# Fitting a minibinder to a strand edge of NiaR

This site on NiaR, a transcription repressor from Bacillota, poses a mixed chemical problem. An exposed strand edge offers backbone hydrogen bonds, while the neighboring helices and loops set hydrophobic side chains beside charged ones. A binder has to cover the greasy surface without leaving polar groups buried and unpaired.

Target sequence: MKTKERRQKILELLDNNLPQKGTDLAAALGVSRQVIVQDIAVLRAAGVNILATPQGYLLPGRENLCRRTFACRHDLAGLEQELLLMVDYGGKVIDVIVEHPLYGEIRGYLMLSSRYEVRKFVTDLKASDARPLYTLTGNGVHLHTVEASRQELLDTIEDRLARAGFLLK

Starting binder: SPTEEIIYVFYTHWPHQGVKYEMSLRTIERIQSFIRRYKREEPDSPYNDMGTDVIAMLESLKQ

The binder has 63 residues, so any higher number below belongs to the target. All complexes are modeled, and every outcome is predicted from them rather than measured. Each variant is built on, and compared with, the best design so far, called the incumbent.

## H13E

His13, in the binder's first helix, only grazes target Phe121, Leu125 and the stretch from Ala130 to Leu133. With glutamate there, predicted affinity falls sharply, and the start remains the incumbent. No reliable binding mode emerges, possibly because a carboxylate is costly to bury on this largely nonpolar patch.

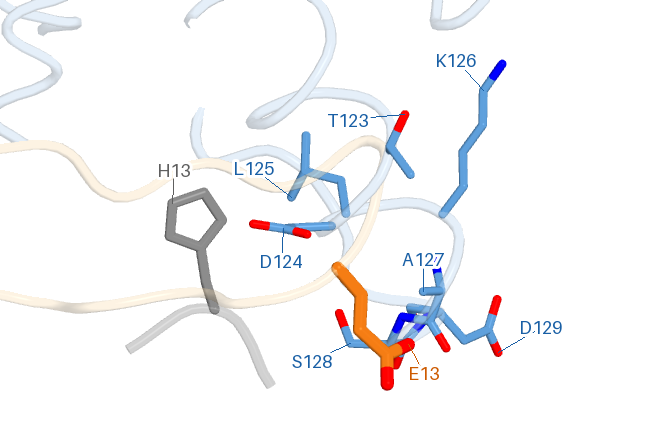
H13E overlaid on the incumbent's pose near target Thr123 to Asp129, with the old side chain gray, the new one orange and the target blue. Each close-up shows one of several predicted models, with close polar atoms joined by dashes; some don't hold up in repeat predictions, and the text doesn't count them.

## H13N and F34S

The lightly engaged His13 becomes asparagine, and Phe34, which rests on target Tyr103 from the second helix, becomes serine. The pair ranks far worse and is dropped. The binder cannot be placed with confidence; lost aromatic packing is a plausible cause, but either substitution could be responsible.

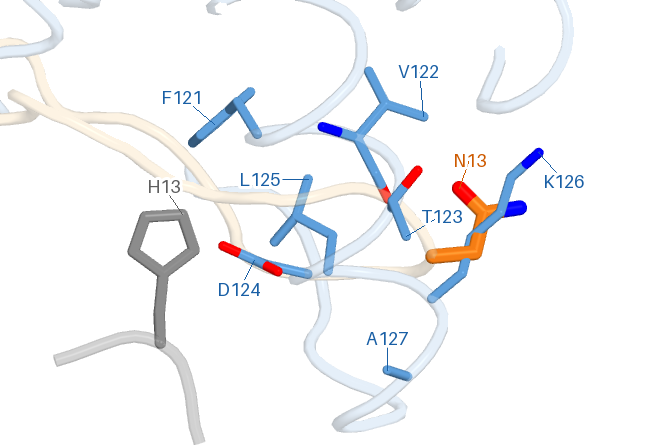
H13N overlaid on the incumbent's pose near target Phe121 to Ala127.

## E5D

Glu5 brushes target Arg131, Thr135 and Leu136 from the first helix. Shortening it to aspartate is expected to help, and this variant becomes the incumbent. Asp5 forms a salt bridge with Arg131, probably because the shorter chain positions its polar end better. Binder Pro2 also gains a backbone hydrogen bond to target Tyr103, while His16 loses its packing against Ser128.

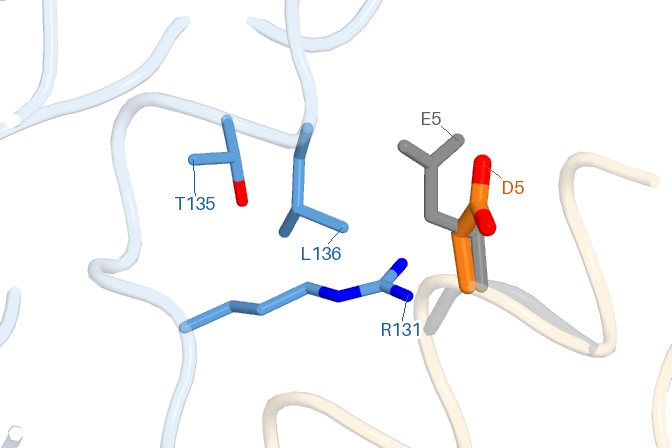
E5D beside target Arg131, Thr135 and Leu136.

## Y8W

Tyr8, in the first helix, hydrogen-bonds to the backbone and side chain of target Asp129 and lies against Arg131. Tryptophan ranks about the same, so tyrosine stays. Trp8 keeps the backbone bond and contacts both residues, suggesting that another ring can do the job. The Pro2 hydrogen bond disappears.

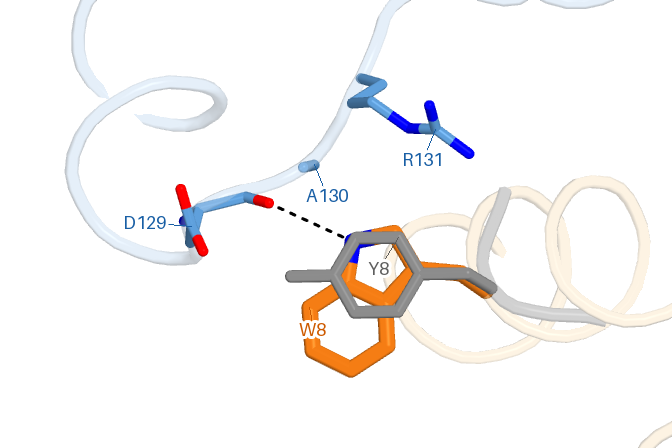
Y8W beside target Asp129, Ala130 and Arg131.

## Q17L

Gln17, late in the first helix, leans on target Asp124 and hydrogen-bonds to its backbone and to Ser128. Predicted affinity rises with leucine, which is carried forward. Leu17 nestles against Asp124 and Leu125, and this nonpolar burial apparently outweighs the loss of the glutamine's hydrogen bonds and that of Pro2.

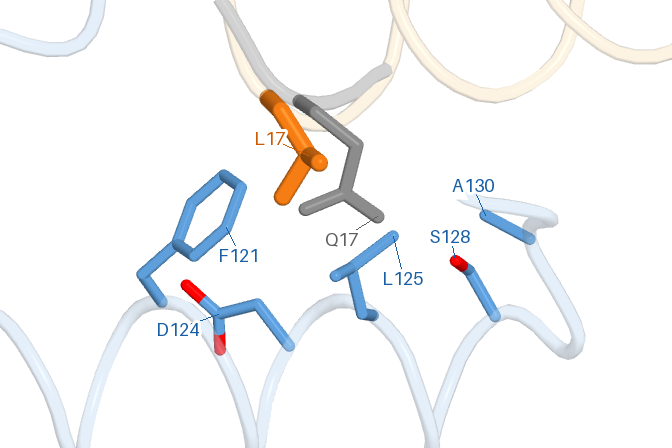
Q17L among target Phe121, Asp124, Leu125 and Ser128.

## F10S

Serine replaces Phe10, a first-helix residue that meets target Ile106. The variant is a much poorer predicted binder and is discarded. It has no dependable docked position, perhaps because a small polar group leaves a hole in the hydrophobic packing.

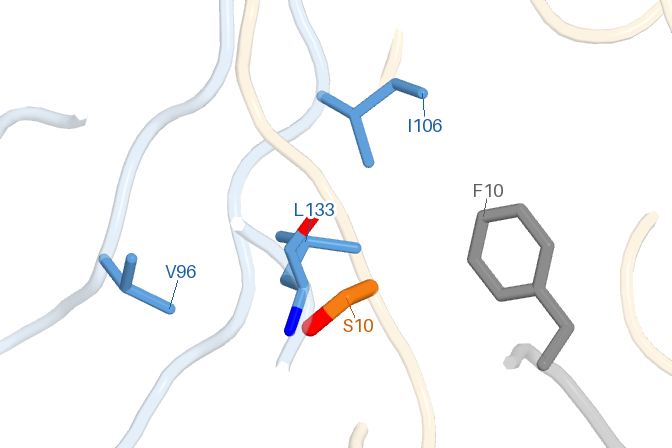
F10S overlaid on the incumbent's pose near target Val96, Ile106 and Leu133.

## L17H

Histidine takes over from Leu17, which sits against target Asp124 and Leu125. This ranks far lower, so leucine remains. The modeled complex is uncertain, but a rigid, polar ring probably fits badly where leucine or flexible glutamine can settle.

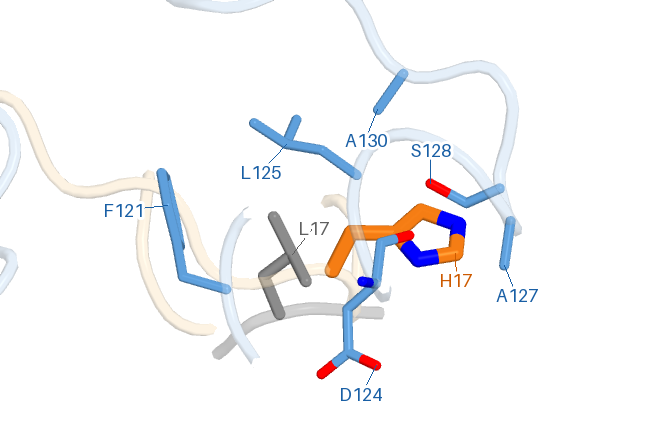
L17H overlaid on the incumbent's pose near target Phe121, Asp124 and Leu125.

## E22W and F34R

Glu22, on the binder's strand, pairs backbones with target Arg107, forms a salt bridge with it and hydrogen-bonds to Tyr109. It becomes tryptophan, while Phe34, on target Tyr103, becomes arginine. Together they are expected to hurt badly, and neither is kept. No convincing complex forms. Losing the acid or putting charge beside Tyr103 could each explain that.

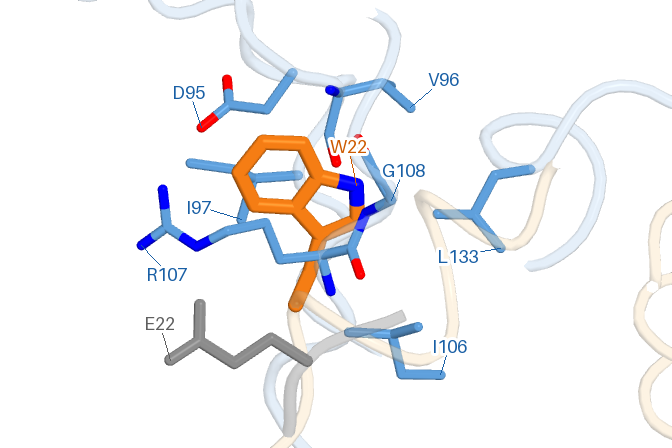
E22W overlaid on the incumbent's pose near target Ile106, Arg107 and Gly108.

## Y21F

Tyr21 reaches from the strand to target Gly108 and Leu133. Removing its hydroxyl gives a better predicted binder and a new incumbent. Phe21 touches the same residues, so the contacts do not explain the gain; it may simply avoid the cost of desolvating a hydroxyl.

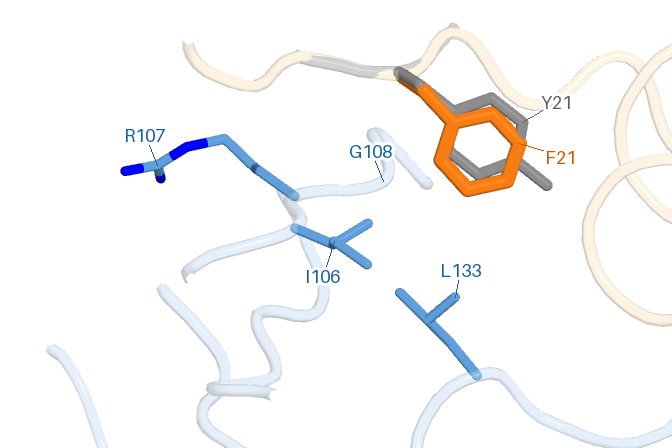
Y21F beside target Ile106, Arg107, Gly108 and Leu133.

## L17F

Leu17, against target Asp124 and Leu125, is enlarged to phenylalanine. Predicted affinity falls steeply, and the incumbent stands. As with histidine, the binder finds no clear placement, which suggests that shape matters here and that hydrophobicity alone is insufficient.

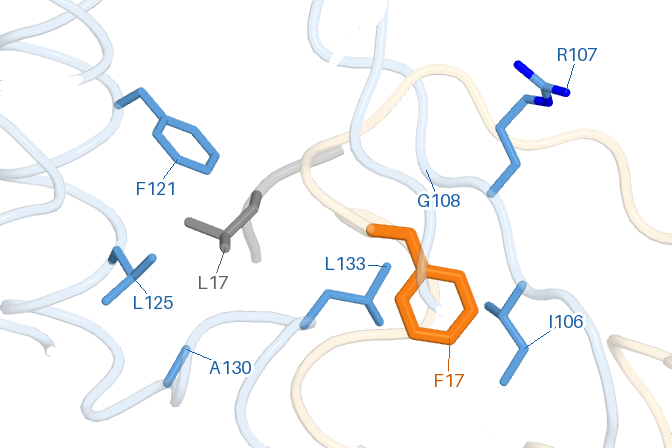
L17F overlaid on the incumbent's pose near target Phe121, Leu125 and Leu133.

## V19Y

Val19, in the loop before the binder's strand, contacts target Gly108. Tyrosine here ranks worse and is not adopted. Tyr19 makes no lasting target contact, and Leu17 loses Asp124 and Leu125, although His13 gains Leu125 and His16 hydrogen-bonds to Ser128. The larger residue seems to shift how the helix sits.

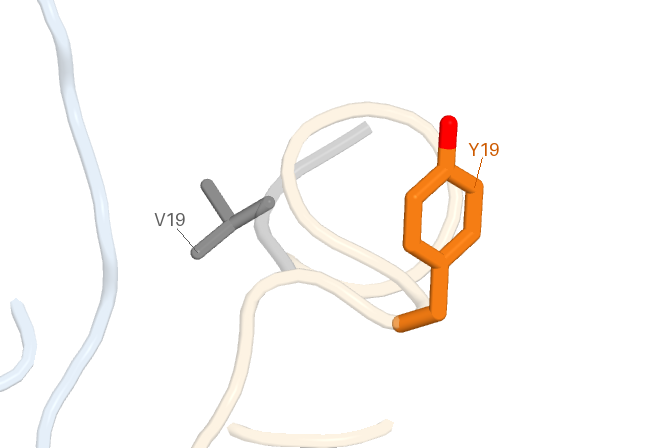
V19Y, with the incumbent overlaid on the variant's pose.

## I31K

Ile31, in the second helix, helps cover target Tyr103. Lysine is expected to hurt severely, so isoleucine stays. No trustworthy pose results, plausibly because a charge now intrudes on the nonpolar surface around that ring.

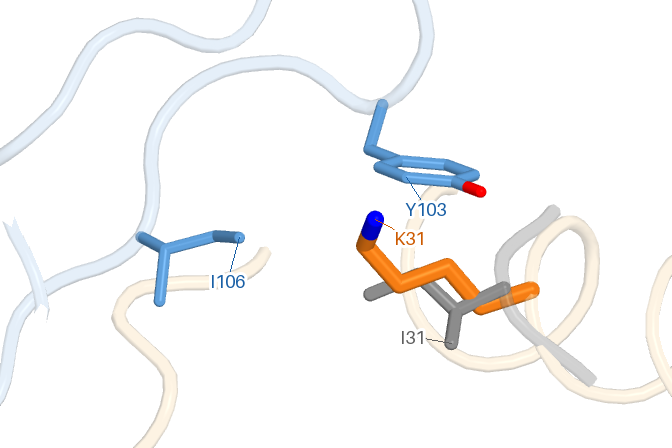
I31K overlaid on the incumbent's pose near target Tyr103 and Ile106.

## Y8V

Tyr8, which hydrogen-bonds to target Asp129 and lies along it and Arg131, is cut down to valine. The variant ranks far lower and is set aside. Its binding geometry is unresolved, but valine probably lacks the reach, offers no side-chain hydrogen bond and suits a helix less well.

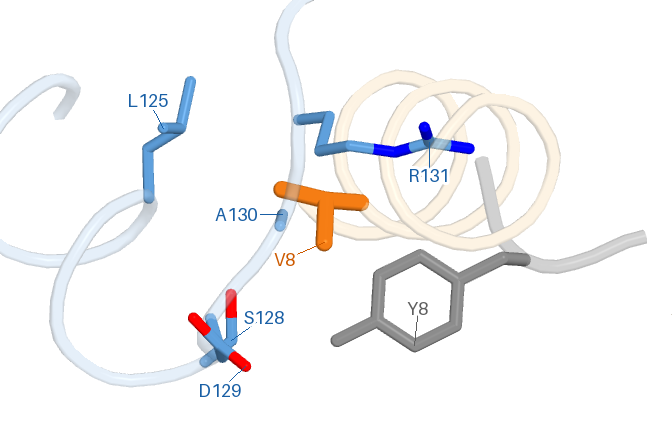
Y8V overlaid on the incumbent's pose near target Asp129, Ala130 and Arg131.

## F10L

Leucine replaces Phe10 next to target Ile106. Predicted affinity rises, making this the incumbent. Leu10 has no persistent target contact and Tyr8 loses its bond to the Asp129 side chain, so the contacts offer no explanation. Given the serine result, this position may need hydrophobic bulk to support the binder's own packing.

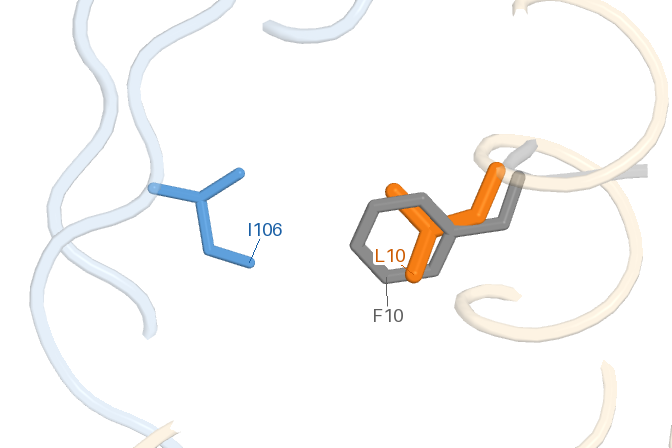
F10L beside target Ile106.

## P15K and P46K

Pro15 in the first helix and Pro46 in a loop, neither in steady contact with the target, both become lysine. The variant ranks higher, and both substitutions carry forward. Neither lysine engages the target, and His13 loses contact with Leu133. Removing a helical proline may stabilize the fold, though the two effects cannot be separated.

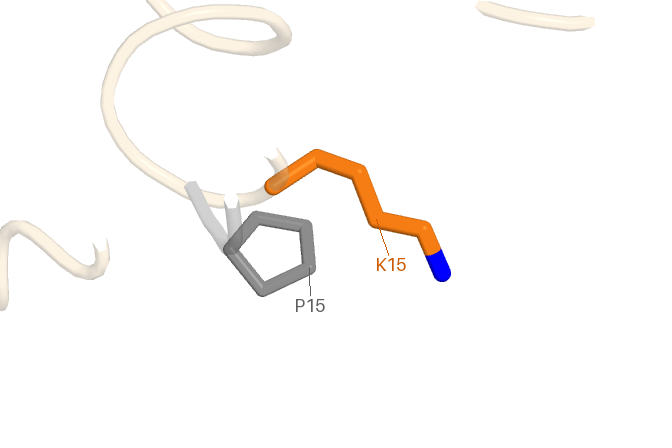
Close-up of P15K on the binder.

## Y8H

Tyr8 now bonds to the backbone of target Asp129 and rests on Asp129 and Arg131. Histidine leaves predicted affinity essentially level, and the incumbent holds. His8 retains the backbone bond and the Arg131 contact, and binder Val9 also reaches Arg131. A ring bearing a hydrogen-bond donor appears to be enough.

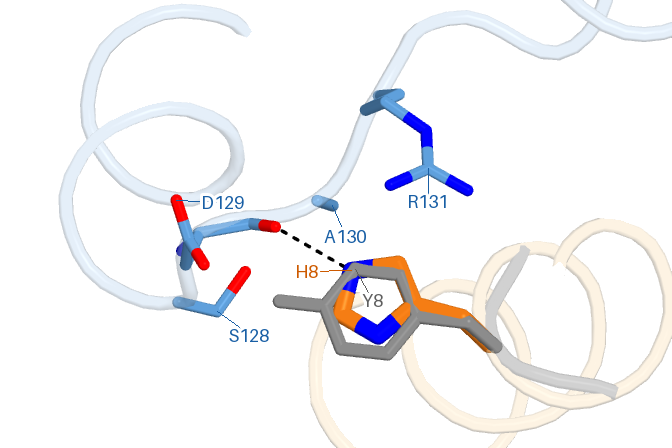
Y8H beside target Ser128 to Arg131.

## H13Q

His13, currently against target Pro132, becomes glutamine. The ranking hardly moves, so histidine is retained. Gln13 hydrogen-bonds to the backbone of Arg131, and Val9 gains contact with that arginine. Since glutamine and glutamate are similar in shape, charge is the likely problem with H13E, although that variant has a different background.

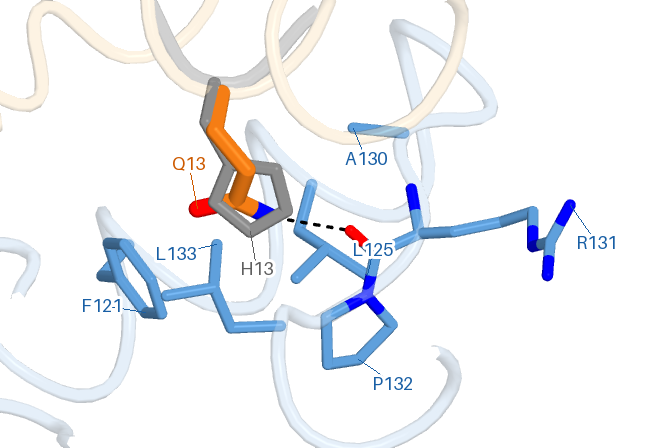
H13Q among target Leu125, Arg131, Pro132 and Leu133.

## M23R

Met23, just past the binder's strand, skims target Glu105 and Ile106. Arginine makes a poorer predicted binder and is rejected. Despite the nearby acid, Arg23 finds no stable partner on the target. Thr27 gains a bond to the Glu105 backbone but stops packing against Tyr103, and Phe21 loses Leu133, so disturbed packing is the probable cost.

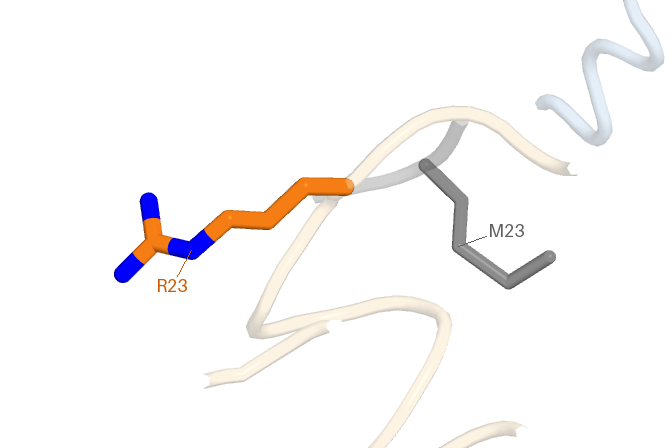
M23R, with the incumbent overlaid on the variant's pose.

## D5N

Asp5, salt-bridged to target Arg131, becomes neutral asparagine. The two rank about equally, and aspartate stays. Asn5 hydrogen-bonds to Arg131, while His13 picks up Leu133 and Met23 picks up Ile106. With glutamate ranking below aspartate, length seems to matter more here than charge.

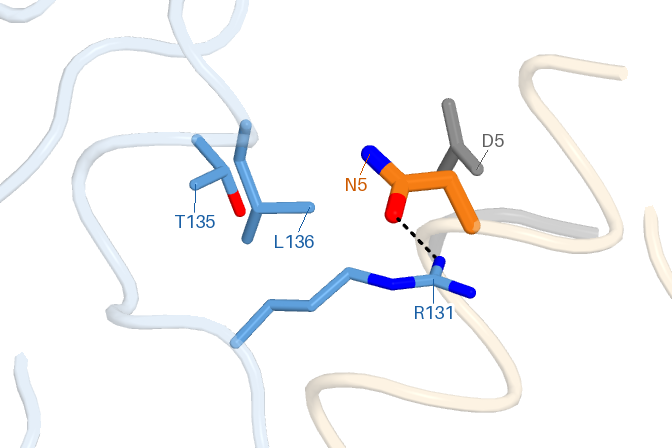
D5N beside target Arg131, Thr135 and Leu136.

## What the predictions favor

The overall best design carries E5D, F10L, P15K, Q17L, Y21F and P46K. It ranks far better than the start, and its interface is modeled with confidence.

Final sequence: SPTEDIIYVLYTHWKHLGVKFEMSLRTIERIQSFIRRYKREEPDSKYNDMGTDVIAMLESLKQ

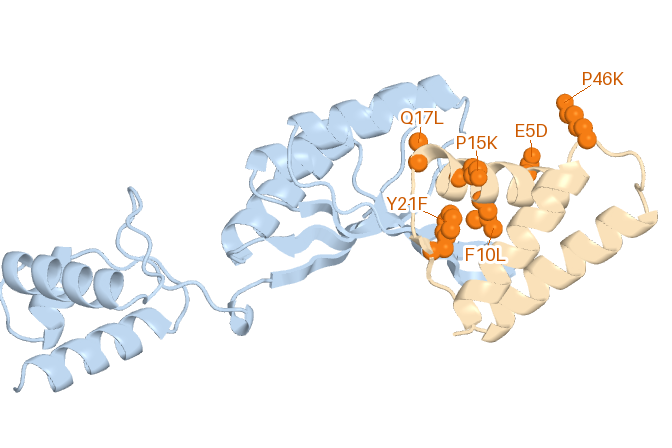
The final complex, with the target pale blue, the binder pale orange and the substituted side chains as orange spheres.

The predictions favor a binder strand that pairs through Lys20 and Glu22 with target Tyr109 and Arg107, with phenylalanine at 21 covering Ile106, Gly108 and Leu133. In the second helix, Thr27 and Arg30 bond to the target backbone and join hydrophobic Ile31 and Phe34 around Tyr103.

Along the first helix, Ile6 and Val9 cover target Leu136. The favored residues nearby are a short polar partner for Arg131 at position 5, a hydrogen-bonding ring at 8, histidine or glutamine at 13, and leucine at 17 against Phe121, Asp124 and Leu125. Leucine is also preferred at 10, and replacing both prolines at 15 and 46 with lysine is expected to help, although none of these three steadily touches the target.

The predictions argue against glutamate at 13, positive charge at 23 or 31, rings at 17 or 19, and small side chains at 8 or 10.